The target is mammalian Protein S100-G: MSAKKSPEEMKSIFQKYAAKEGDPNQLSKEELKLLIQSEFPSLLKASSTLDNLFKELDKNGDGEVSYEEFEVFFKKLSQ

The starting antibody Fv, numbered sequentially along its heavy (H:) and light (L:) chains, with target residues left unprefixed: VH: QVQLQQPGAELVKPGASVKLSCKASGYTSTDDIVHWVKQRPGHGLEWIGEILLDDGETNYNEKIQKKATLTADKSSSTAFMQLSSLTSEDSAVYYCARQNYGGHQEVWGAGTTVTVSS VL: DILLTQSPAILSVSPGERVSFSCRASQSVNMFLHWYQQRTNGSPRLLIKYADWLQSGIPSRFSGSGSGTDFTLSINSVESEDIANYYCQQVLSPPLTFGSGTKLEIK

Structure prediction before any mutation:
């Protein structure tokens, strides 16, 4: 059985890492990297894939990832 | 639009080295990732390695016995792959591929055909 | 290394038929699987990222599904321009291995 996160749990995780620096409602590339490494240790070993993933999630190209962009991805990753 | 330019062909002797180039034109970015892929005639695709242009970090397919060395020149938006100690098994088409930052598409070069001939 | 097994090696179908390509990984790659098309004498062309994200400019008749170890690329209604080899690639962990490929032929 895969563990599913409630919307409240996902938002809490997002806010934990987004609040470390800069805008607490946006994830930078470094904050996303830390989130994935901390919440899914040893899962994603290809650093190139992490870089590409950030670019994919940053749909407006402002260098940040919003909660809405993050949520869809996080649900996929947690499967 | 980003385009990747690769030389069409390289003819080299066994035991020699060759340095293959992959030059981006159009739009350029220093945080691109360049992948290199080998394809022998009649065979599938074999991942050689990658280089992250931002910091020069590389990852290699260790099964290729350190045949390849990846480098980049940010000022010319060019990635390089040096192949050393060439044998006939190194005769192949070598592709480079690059993530298009603004377009969210992966761009591939046309490939360089390397022929190792005695 | 993560081995990707594609079967069958050759698919032969009539125009307009639905076709599915299988890719199985030797261990879970989660969502981190891409699909490529390569026409004769052409460079690889990225079709699908992350199992099911159809890339811009790719016809909507292409779709992907699966996660973990079992992945499928589908073409709803095959057209003659779809004659090509199709490869999966895992991008979870280096080496970023490709599958062996499936050749699509049109009768």
């Amino acid at each position: 059985m895969s563990a599913k996160k409630s919307p409240e749990e996902m938002k809490s995780i997002f806010q934990k890492y987004a609040a470390k620096e800069g805008d607490p409602n946006q994830l930078s590339k470094e904050e996303l990297k830390l989130l994935i490494q901390s919440e899914f240790p040893s899962l994603l070993k290809a650093s190139s894939t992490l870089d590409n993933l950030f670019k994919e999630l940053d749909k407006n190209g402002d260098g940040e990832v919003s909660y809405e962009e993050f949520e869809v991805f996080f649900k996929k990753l947690s499967q | 639009q980003v385009q990747l330019q690769q030389p069409g062909a390289e003819l080299v002797k066994p035991g020699a080295s060759v340095k293959l180039s992959c030059k981006a034109s159009g739009y350029t970015s220093t945080d691109d990732i360049v992948h290199w892929v080998k394809q022998r005639p009649g065979h599938g695709l074999e991942w050689i390695g990658e280089i992250l242009l931002d910091d020069g970090e590389t990852n290699y397919n260790e099964k290729i016995q350190k045949k390849a060395t990846l480098t980049a020149d940010k000022s010319s938006s060019t990635a390089f792959m040096q192949l050393s100690s060439l044998t006939s098994e190194d005769s192949a088409v070598y592709y480079c591929a690059r993530q298009n930052y603004g377009g969210h598409q992966e761009v591939w070069g046309a490939g360089t055909t390397v022929t190792v001939s005695s | 290394d993560i081995l990707l097994t594609q079967s069958p090696a050759i698919l032969s179908v009539s125009p307009g038929e639905r076709v599915s390509f299988s890719c199985r990984a030797s261990q879970s790659v989660n969502m981190f699987l891409h699909w490529y098309q390569q026409r004769t004498n052409g460079s690889p062309r990225l079709l699908i990222k992350y199992a099911d994200w159809l890339q811009s400019g790719i016809p909507s008749r292409f779709s992907g599904s699966g996660s973990g170890t079992d992945f499928t690329l589908s073409i709803n209604s095959v057209e003659s321009e779809d004659i090509a080899n199709y490869y999966c690639q895992q991008v979870l962990s280096p080496p970023l291995t490709f599958g062996s490929g499936t050749k699509l032929e049109i009768k």

Every structure and binding outcome here is predicted by computation, and none is measured.

## Variant 1: L:Pro94Leu

When you put L:Pro94Leu into CDR-L3, predicted affinity for the target falls. Proline rests against Lys45 and Ala46 in a target loop, whereas leucine keeps only Ala46, and H:Glu57 loses its hydrogen bond to Ser47. The added hydrocarbon apparently finds nothing new to cover. The starting design remains the template.

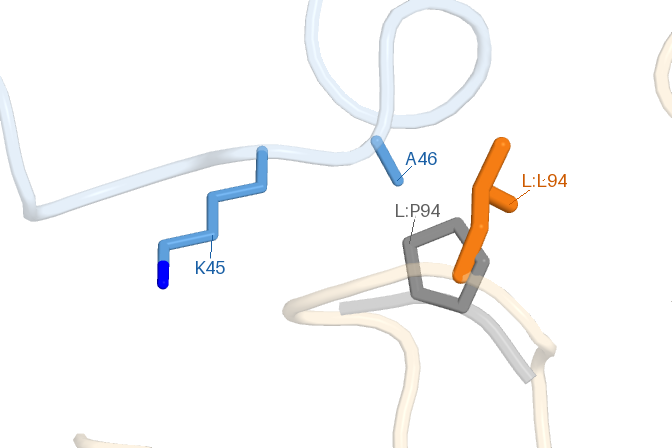
L:Pro94Leu beside target Lys45 and Ala46, with the old side chain gray, the new one orange and the target's residues blue. The close-ups each come from a single predicted structure, whose polar contacts are dashed; the text counts only contacts that most of the models share.

## Variant 2: H:His104Lys

I'd call H:His104Lys, in CDR-H3, about neutral for predicted binding. Histidine lies against Glu56, while lysine only grazes Lys55, Glu56 and Lys59. A positive charge might suit the glutamate, but no salt bridge forms, perhaps because the target's own lysines flank it. The substitution is not kept.

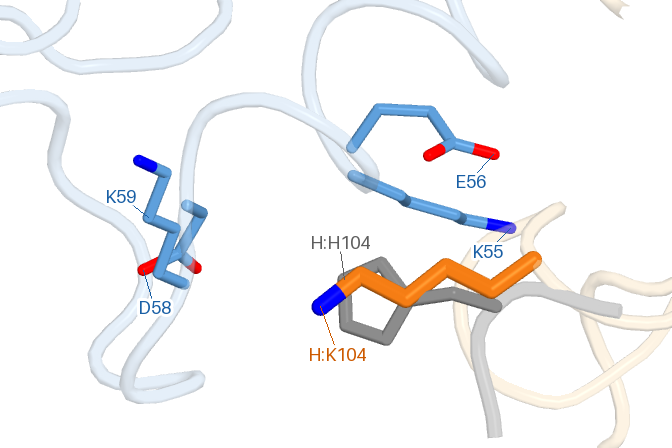
H:His104Lys with target Lys55, Glu56, Asp58 and Lys59.

## Variant 3: L:Tyr50His

With L:Tyr50His in CDR-L2, predicted affinity drops sharply. Tyrosine packs against Leu53 on a target helix. The histidine variant cannot be placed reliably, so its contacts are unknown, though a smaller, more polar ring plausibly covers leucine less well. Tyrosine stays.

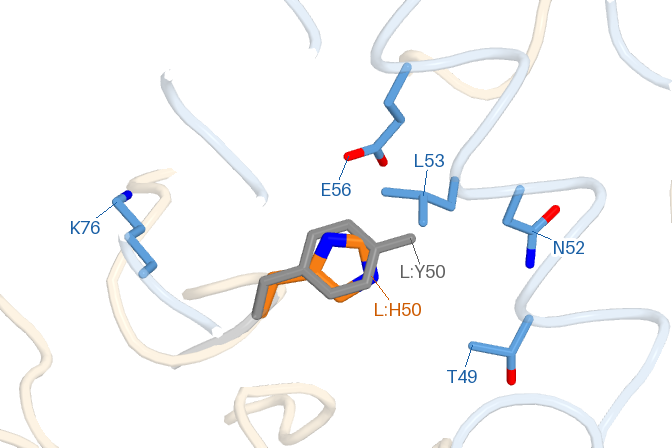
L:Tyr50His with target Thr49, Asn52, Leu53, Glu56 and Lys76.

## Variant 4: L:Pro94Tyr

If L:Pro94Tyr is made, binding is expected to improve. Tyrosine gives up proline's contact with Lys45, keeps Ala46, and hydrogen-bonds to the side chains and backbones of Ser47 and Ser48. The H:Glu57 bond to Ser47 goes, as it does with leucine, but a long side chain with a polar tip seems to more than repay the loss. This variant becomes the template.

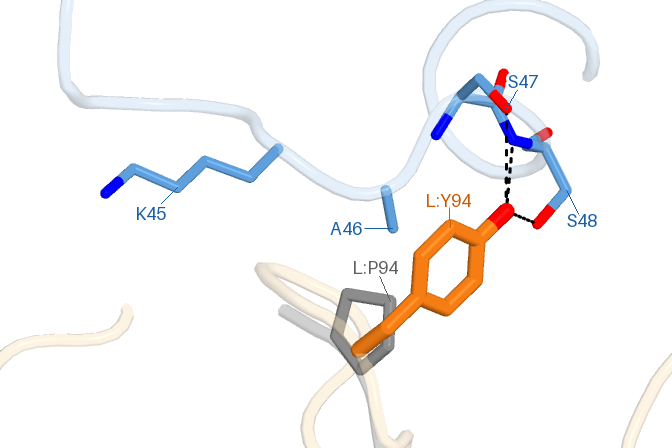
L:Pro94Tyr with target Lys45, Ala46, Ser47 and Ser48.

## Variant 5: H:Asp31Asn, L:Asn30Tyr, L:Phe32Leu

Provided H:Asp31Asn, L:Asn30Tyr and L:Phe32Leu are all present, the binder's modelled hold loosens greatly. In CDR-H1, neutral H:Asn31 loses the aspartate's salt bridge and backbone hydrogen bond to Lys55. In CDR-L1, L:Tyr30 still meets Leu43 but drops the bond to the Leu77 backbone. L:Leu32 merely brushes Thr49, where phenylalanine covers Leu43, Leu44, Thr49, Phe73 and Leu77.

L:Tyr94 also loses its bonds to the serine side chains, although H:Glu57 regains Ser47. The blame cannot be divided, and none of these substitutions is kept.

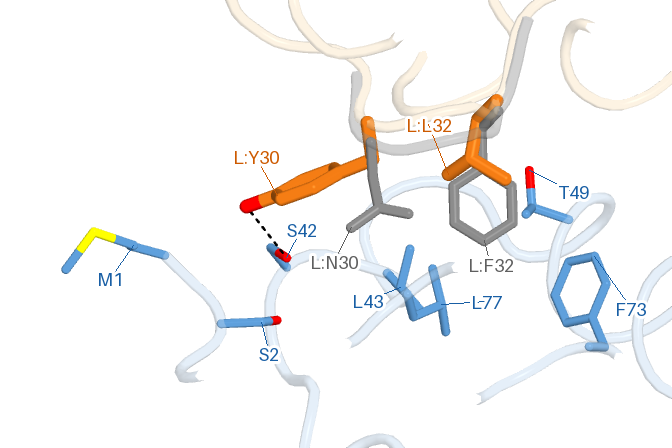
L:Phe32Leu and L:Asn30Tyr with target Ser42, Leu43, Thr49, Phe73 and Leu77.

## Variant 6: L:Leu92Ala

Putting L:Leu92Ala into CDR-L3 raises predicted affinity. Alanine gives up packing against Leu43 and Leu44 but retains the main-chain hydrogen bonds to Lys45 and Ala46. L:Asn30 now bonds to the backbone of Ser42 and Leu43, and H:Asp31 packs against Lys55, while L:Phe32 leaves Leu77. Removing bulk probably lets the target loop settle against CDR-L1. This becomes the template.

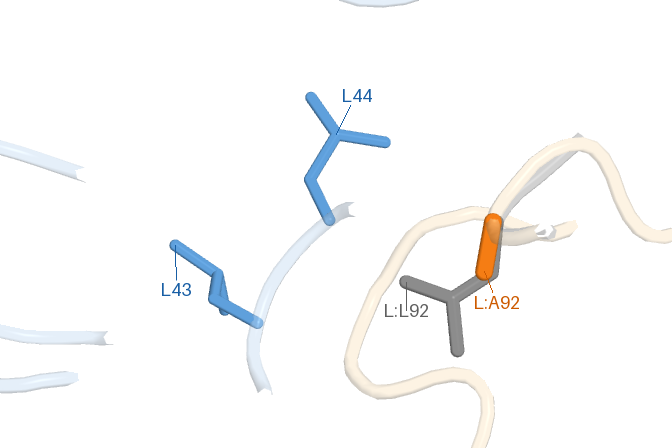
L:Leu92Ala with target Leu43 and Leu44.

## Variant 7: L:Tyr50Asn

I'd call L:Tyr50Asn a loss for predicted binding. In this template tyrosine spans Leu53, Glu56 and Phe73, whereas asparagine hardly reaches Glu56. H:Gln99 also loses a hydrogen bond to Glu56, and L:Met31 comes away from Leu43 and Lys76. A short amide seems unable to fill this largely hydrophobic site, and the template stands.

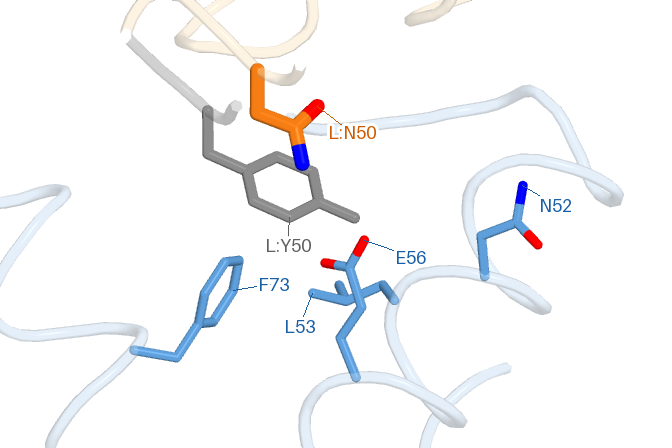
L:Tyr50Asn with target Asn52, Leu53, Glu56 and Phe73.

## Variant 8: H:Glu50Ala, H:Tyr101Trp, L:Asp52Thr

With H:Glu50Ala, H:Tyr101Trp and L:Asp52Thr together, affinity will probably decrease. Alanine removes the CDR-H2 hydrogen bond to Ser48, and threonine removes the CDR-L2 salt bridge to Lys76. In CDR-H3, tryptophan packs against Lys55 and Gly61, where tyrosine only skims Gly61.

Elsewhere, H:Asp31 stops packing on Lys55, and the bonds from H:Gln99 to Glu56 and L:Asn30 to Ser42 disappear. The new packing apparently fails to offset these losses, though no substitution is isolated. All are dropped.

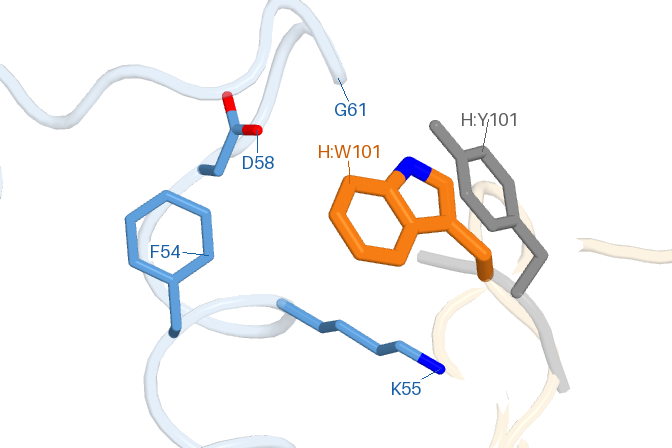
H:Tyr101Trp with target Phe54, Lys55, Asp58 and Gly61.

## Variant 9: H:Asp32Glu, L:Ala92Leu, L:Ser93Thr

If H:Asp32Glu, L:Ala92Leu and L:Ser93Thr are made, predicted binding is compromised. H:Glu32 is as marginal against Lys55 as the aspartate, L:Thr93 adds packing on Lys45, and L:Leu92 returns to Leu43 and Leu44. However, L:Asn30 loses its bonds to Ser42 and Leu43, and H:Asp31 its packing on Lys55. This reverses the gains of variant 6, making leucine the likely cause, although its companions may contribute. The template is unchanged.

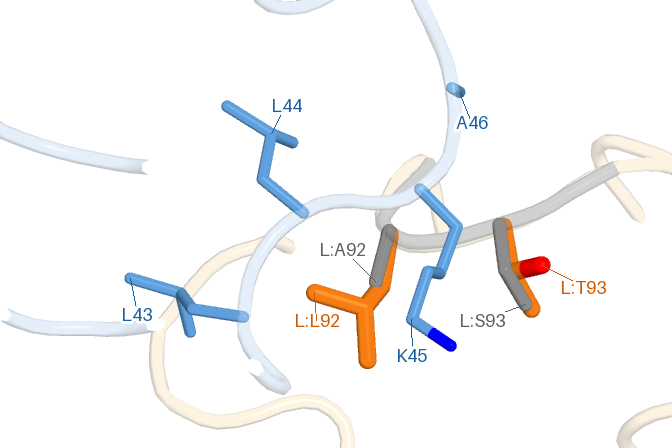
L:Ala92Leu and L:Ser93Thr with target Leu43, Leu44, Lys45 and Ala46.

## Variant 10: H:Gly103Arg, L:Met31Tyr, L:Ala92Gly

Provided H:Gly103Arg, L:Met31Tyr and L:Ala92Gly are present, the binder's hold is predicted to tighten. In CDR-L1, L:Tyr31 keeps methionine's packing on Phe73 and Lys76, trades Leu43 for Leu77, and hydrogen-bonds to the Lys76 backbone. L:Gly92 preserves the main-chain bonds to Lys45 and Ala46. In CDR-H3, H:Arg103 has no lasting contact, where glycine grazes Lys55 and Glu56.

L:Trp53 gains Val72, while H:Gln99 loses its bond to Glu56. Tyrosine's fit against the target's C-terminal helix is a plausible explanation, but the credit belongs to the set, and all of it enters the template.

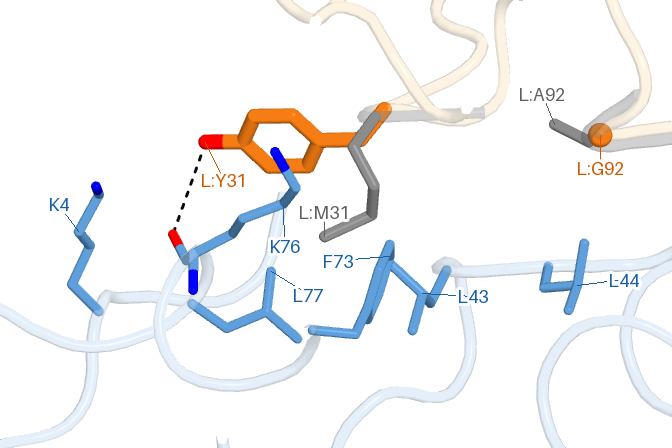
L:Met31Tyr and L:Ala92Gly with target Leu43, Leu44, Phe73, Lys76 and Leu77.

## Variant 11: L:Gly92Ile

When you put L:Gly92Ile into the binder, computed affinity falls. Isoleucine keeps the main-chain bonds and packs against Leu43 and Leu44, but L:Asn30 again loses Ser42 and Leu43 as hydrogen-bond partners, and L:Tyr31 leaves Phe73. New bonds from L:Tyr50 to Lys76 and L:Tyr94 to the Ser47 backbone do not compensate. As with leucine, bulk here appears to hold the target loop away from CDR-L1. Glycine stays.

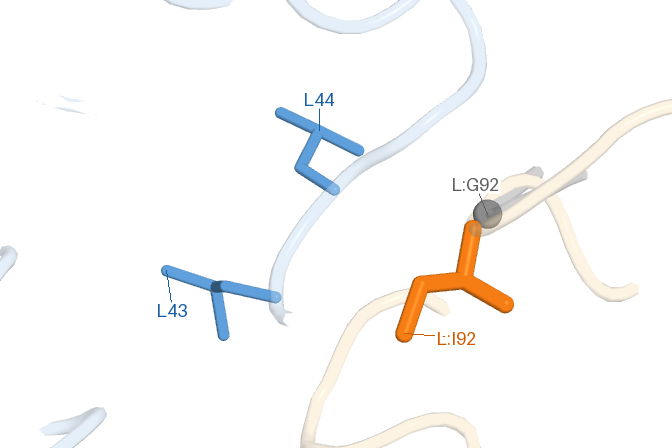
L:Gly92Ile with target Leu43 and Leu44.

## Variant 12: L:Phe32Trp

I'd expect L:Phe32Trp to hurt binding. Tryptophan matches phenylalanine's contacts with Leu43, Leu44, Thr49, Leu53 and Phe73 and adds a hydrogen bond to the Leu43 backbone, while L:Tyr50 gains one to Lys76. Yet L:Tyr31 loses its packing on Phe73, and L:Val91 its packing on Thr49. The larger ring may crowd its neighbours in a site already filled. It is not adopted.

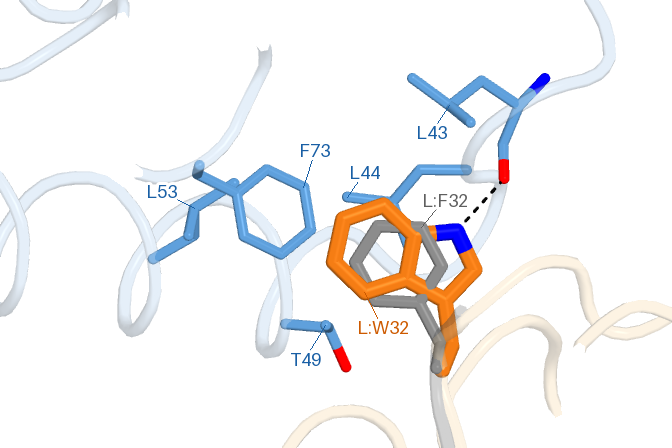
L:Phe32Trp with target Leu43, Leu44, Thr49, Leu53 and Phe73.

## Variant 13: H:Asp31Ser, L:Tyr31Gln, L:Tyr94His

With H:Asp31Ser, L:Tyr31Gln and L:Tyr94His combined, predicted affinity decreases steeply. H:Ser31 keeps the backbone bond to Lys55 but loses the salt bridge and packing. L:Gln31 holds Phe73 and Lys76 without reaching Leu77 or bonding to the Lys76 backbone. L:His94 retains Ala46 and the Ser48 side chain, but not Ser47 or the Ser48 backbone.

L:Tyr50 also loses its hydrogen bond to Glu56, and L:Trp53 leaves Val72. Each replacement does only part of its predecessor's job, so the losses may accumulate. None is kept.

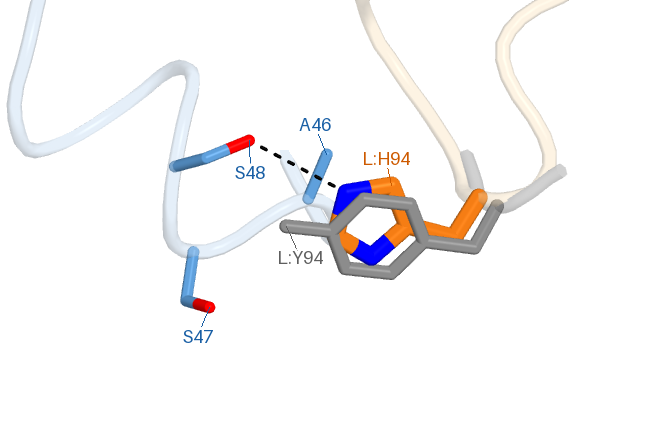
L:Tyr94His with target Ala46, Ser47 and Ser48.

## Variant 14: L:Tyr50Lys

If L:Tyr50Lys is made, modelled binding is severely compromised. Tyrosine packs against Leu53, Glu56 and Phe73 and hydrogen-bonds to Glu56, while the lysine variant yields no trustworthy arrangement. Lysine could in principle pair with Glu56, but a flexible charged chain is probably a poor cover for Leu53 and Phe73. The template stands.

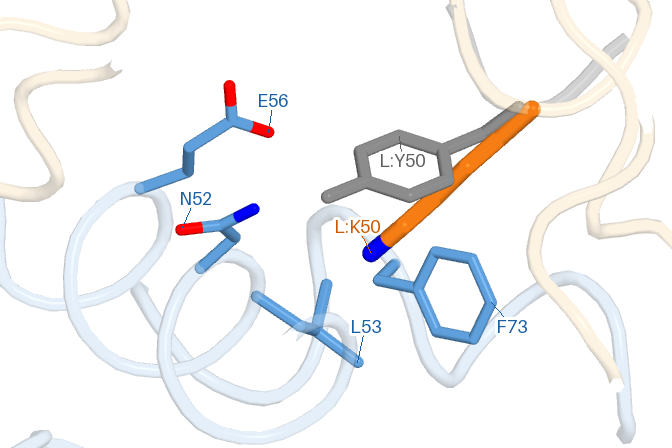
L:Tyr50Lys, laid onto the template's pose, with target Asn52, Leu53, Glu56 and Phe73.

## Variant 15: L:Asn30Pro

With L:Asn30Pro present, the binder's hold is expected to loosen. Proline keeps the packing on Leu43 and adds Met1, but it has no hydrogen-bond donor and forfeits the bonds to the Ser42 and Leu43 backbone. This stretch of loop seems to reward a polar partner more than extra nonpolar contact. Asparagine stays.

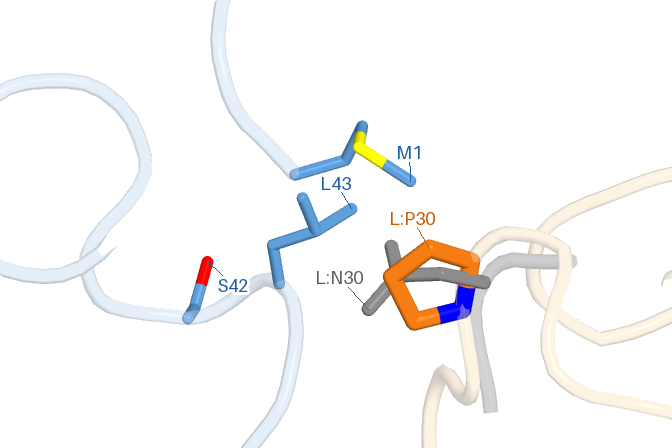
L:Asn30Pro with target Met1, Ser42 and Leu43.

## Variant 16: L:Tyr50Ile

Putting L:Tyr50Ile into the binder lowers predicted affinity. Isoleucine retains Phe73 but loses Leu53 and all contact with Glu56, and L:Trp53 slips off Val72. Hydrophobicity alone appears insufficient without tyrosine's reach and hydroxyl. The substitution is dropped.

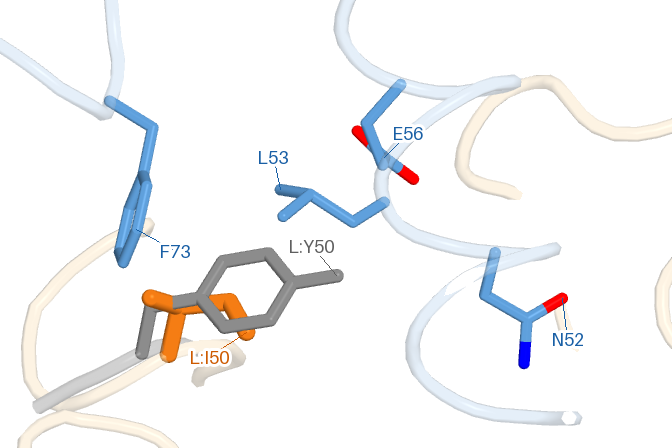
L:Tyr50Ile with target Asn52, Leu53, Glu56 and Phe73.

## Variant 17: L:Tyr50Asn

I'd call L:Tyr50Asn, now on the newer template, another loss for predicted binding. Asparagine only brushes Glu56 and Lys76, giving up tyrosine's packing and hydrogen bond. Packing also disappears between L:Tyr31 and Phe73, L:Phe32 and Leu53, and L:Lys49 and Glu56, suggesting that tyrosine supports its neighbours. H:Glu57 regains Ser47, and H:Asp54 forms a salt bridge with Lys29 but approaches the like-charged Asp51. The template is retained.

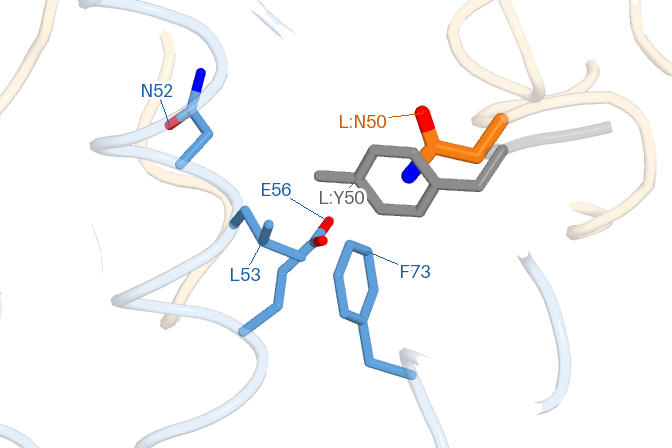
L:Tyr50Asn with target Asn52, Leu53, Glu56 and Phe73.

## Variant 18: H:Ser29Phe, H:Asn100Glu, L:Tyr31Ile

In the event of H:Ser29Phe, H:Asn100Glu and L:Tyr31Ile together, affinity will probably decrease. Neither heavy-chain position, in CDR-H1 or CDR-H3, has a stable target contact before or after. L:Ile31 keeps Phe73, Lys76 and Leu77 but lacks the bond to the Lys76 backbone. L:Asn30 also loses its bonds to the target loop, and L:Lys49 its packing on Glu56. Losing tyrosine may be responsible, though indirect heavy-chain effects cannot be excluded. The set is not kept.

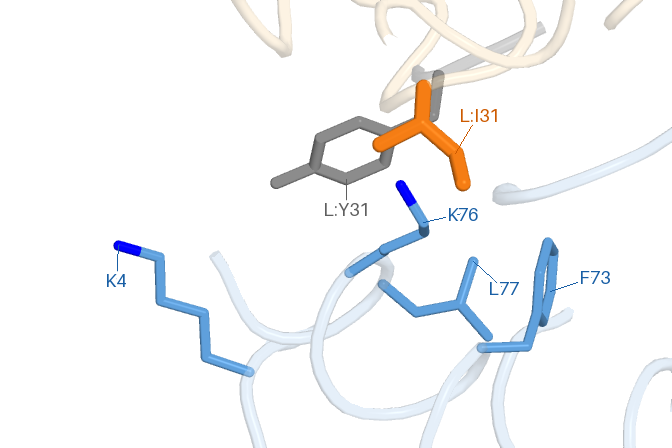
L:Tyr31Ile with target Lys4, Phe73, Lys76 and Leu77.

## The resulting design

The best design is variant 10, which differs from the start by H:Gly103Arg, L:Met31Tyr, L:Leu92Gly and L:Pro94Tyr. It is predicted to bind far better than the start, with a confidently modelled interface.

Its sequence is: VH: QVQLQQPGAELVKPGASVKLSCKASGYTSTDDIVHWVKQRPGHGLEWIGEILLDDGETNYNEKIQKKATLTADKSSSTAFMQLSSLTSEDSAVYYCARQNYGRHQEVWGAGTTVTVSS VL: DILLTQSPAILSVSPGERVSFSCRASQSVNYFLHWYQQRTNGSPRLLIKYADWLQSGIPSRFSGSGSGTDFTLSINSVESEDIANYYCQQVGSYPLTFGSGTKLEIK

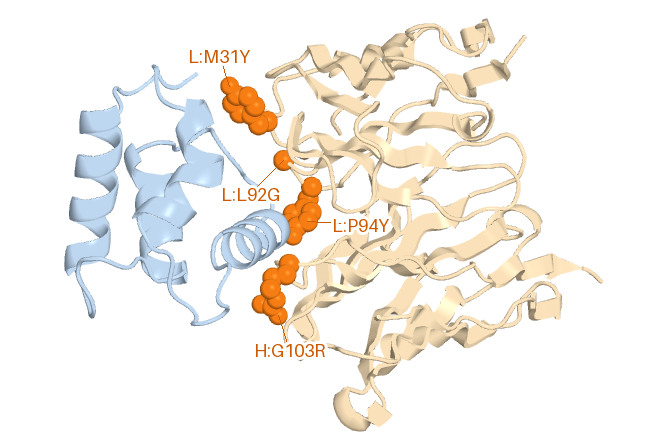
The whole final complex, with the target pale blue, the binder pale orange and the side chains that differ from the start as orange spheres.

## What the target wants

The predictions favor light-chain aromatics over the hydrophobic surface formed by Leu43, Leu44, Leu53, Phe73 and Leu77. L:Tyr50 is the best-supported choice, joining ring packing to a hydrogen bond with Glu56; histidine, asparagine, isoleucine and lysine all fare worse. L:32 suits phenylalanine better than the larger tryptophan. L:Tyr31 fits the C-terminal helix beside L:Trp53, although its benefit is never isolated.

Along the target loop from Ser42 to Ala46, the predictions favor backbone hydrogen bonds and room to make them: asparagine at L:30, and glycine or alanine at L:92. Just beyond, Ser47 and Ser48 favor the long, polar-tipped tyrosine at L:94.

Around this core, the modelled interface pairs H:Asp31 with Lys55, L:Asp52 with Lys76, L:Lys49 with Glu56 and H:Glu50 with Ser48. These are sensible to preserve, though none is tested alone, and H:Arg103 has no demonstrated role. The predictions argue against bulk at L:92, leucine at L:94, proline at L:30, and any added contact that costs a neighbour its fit.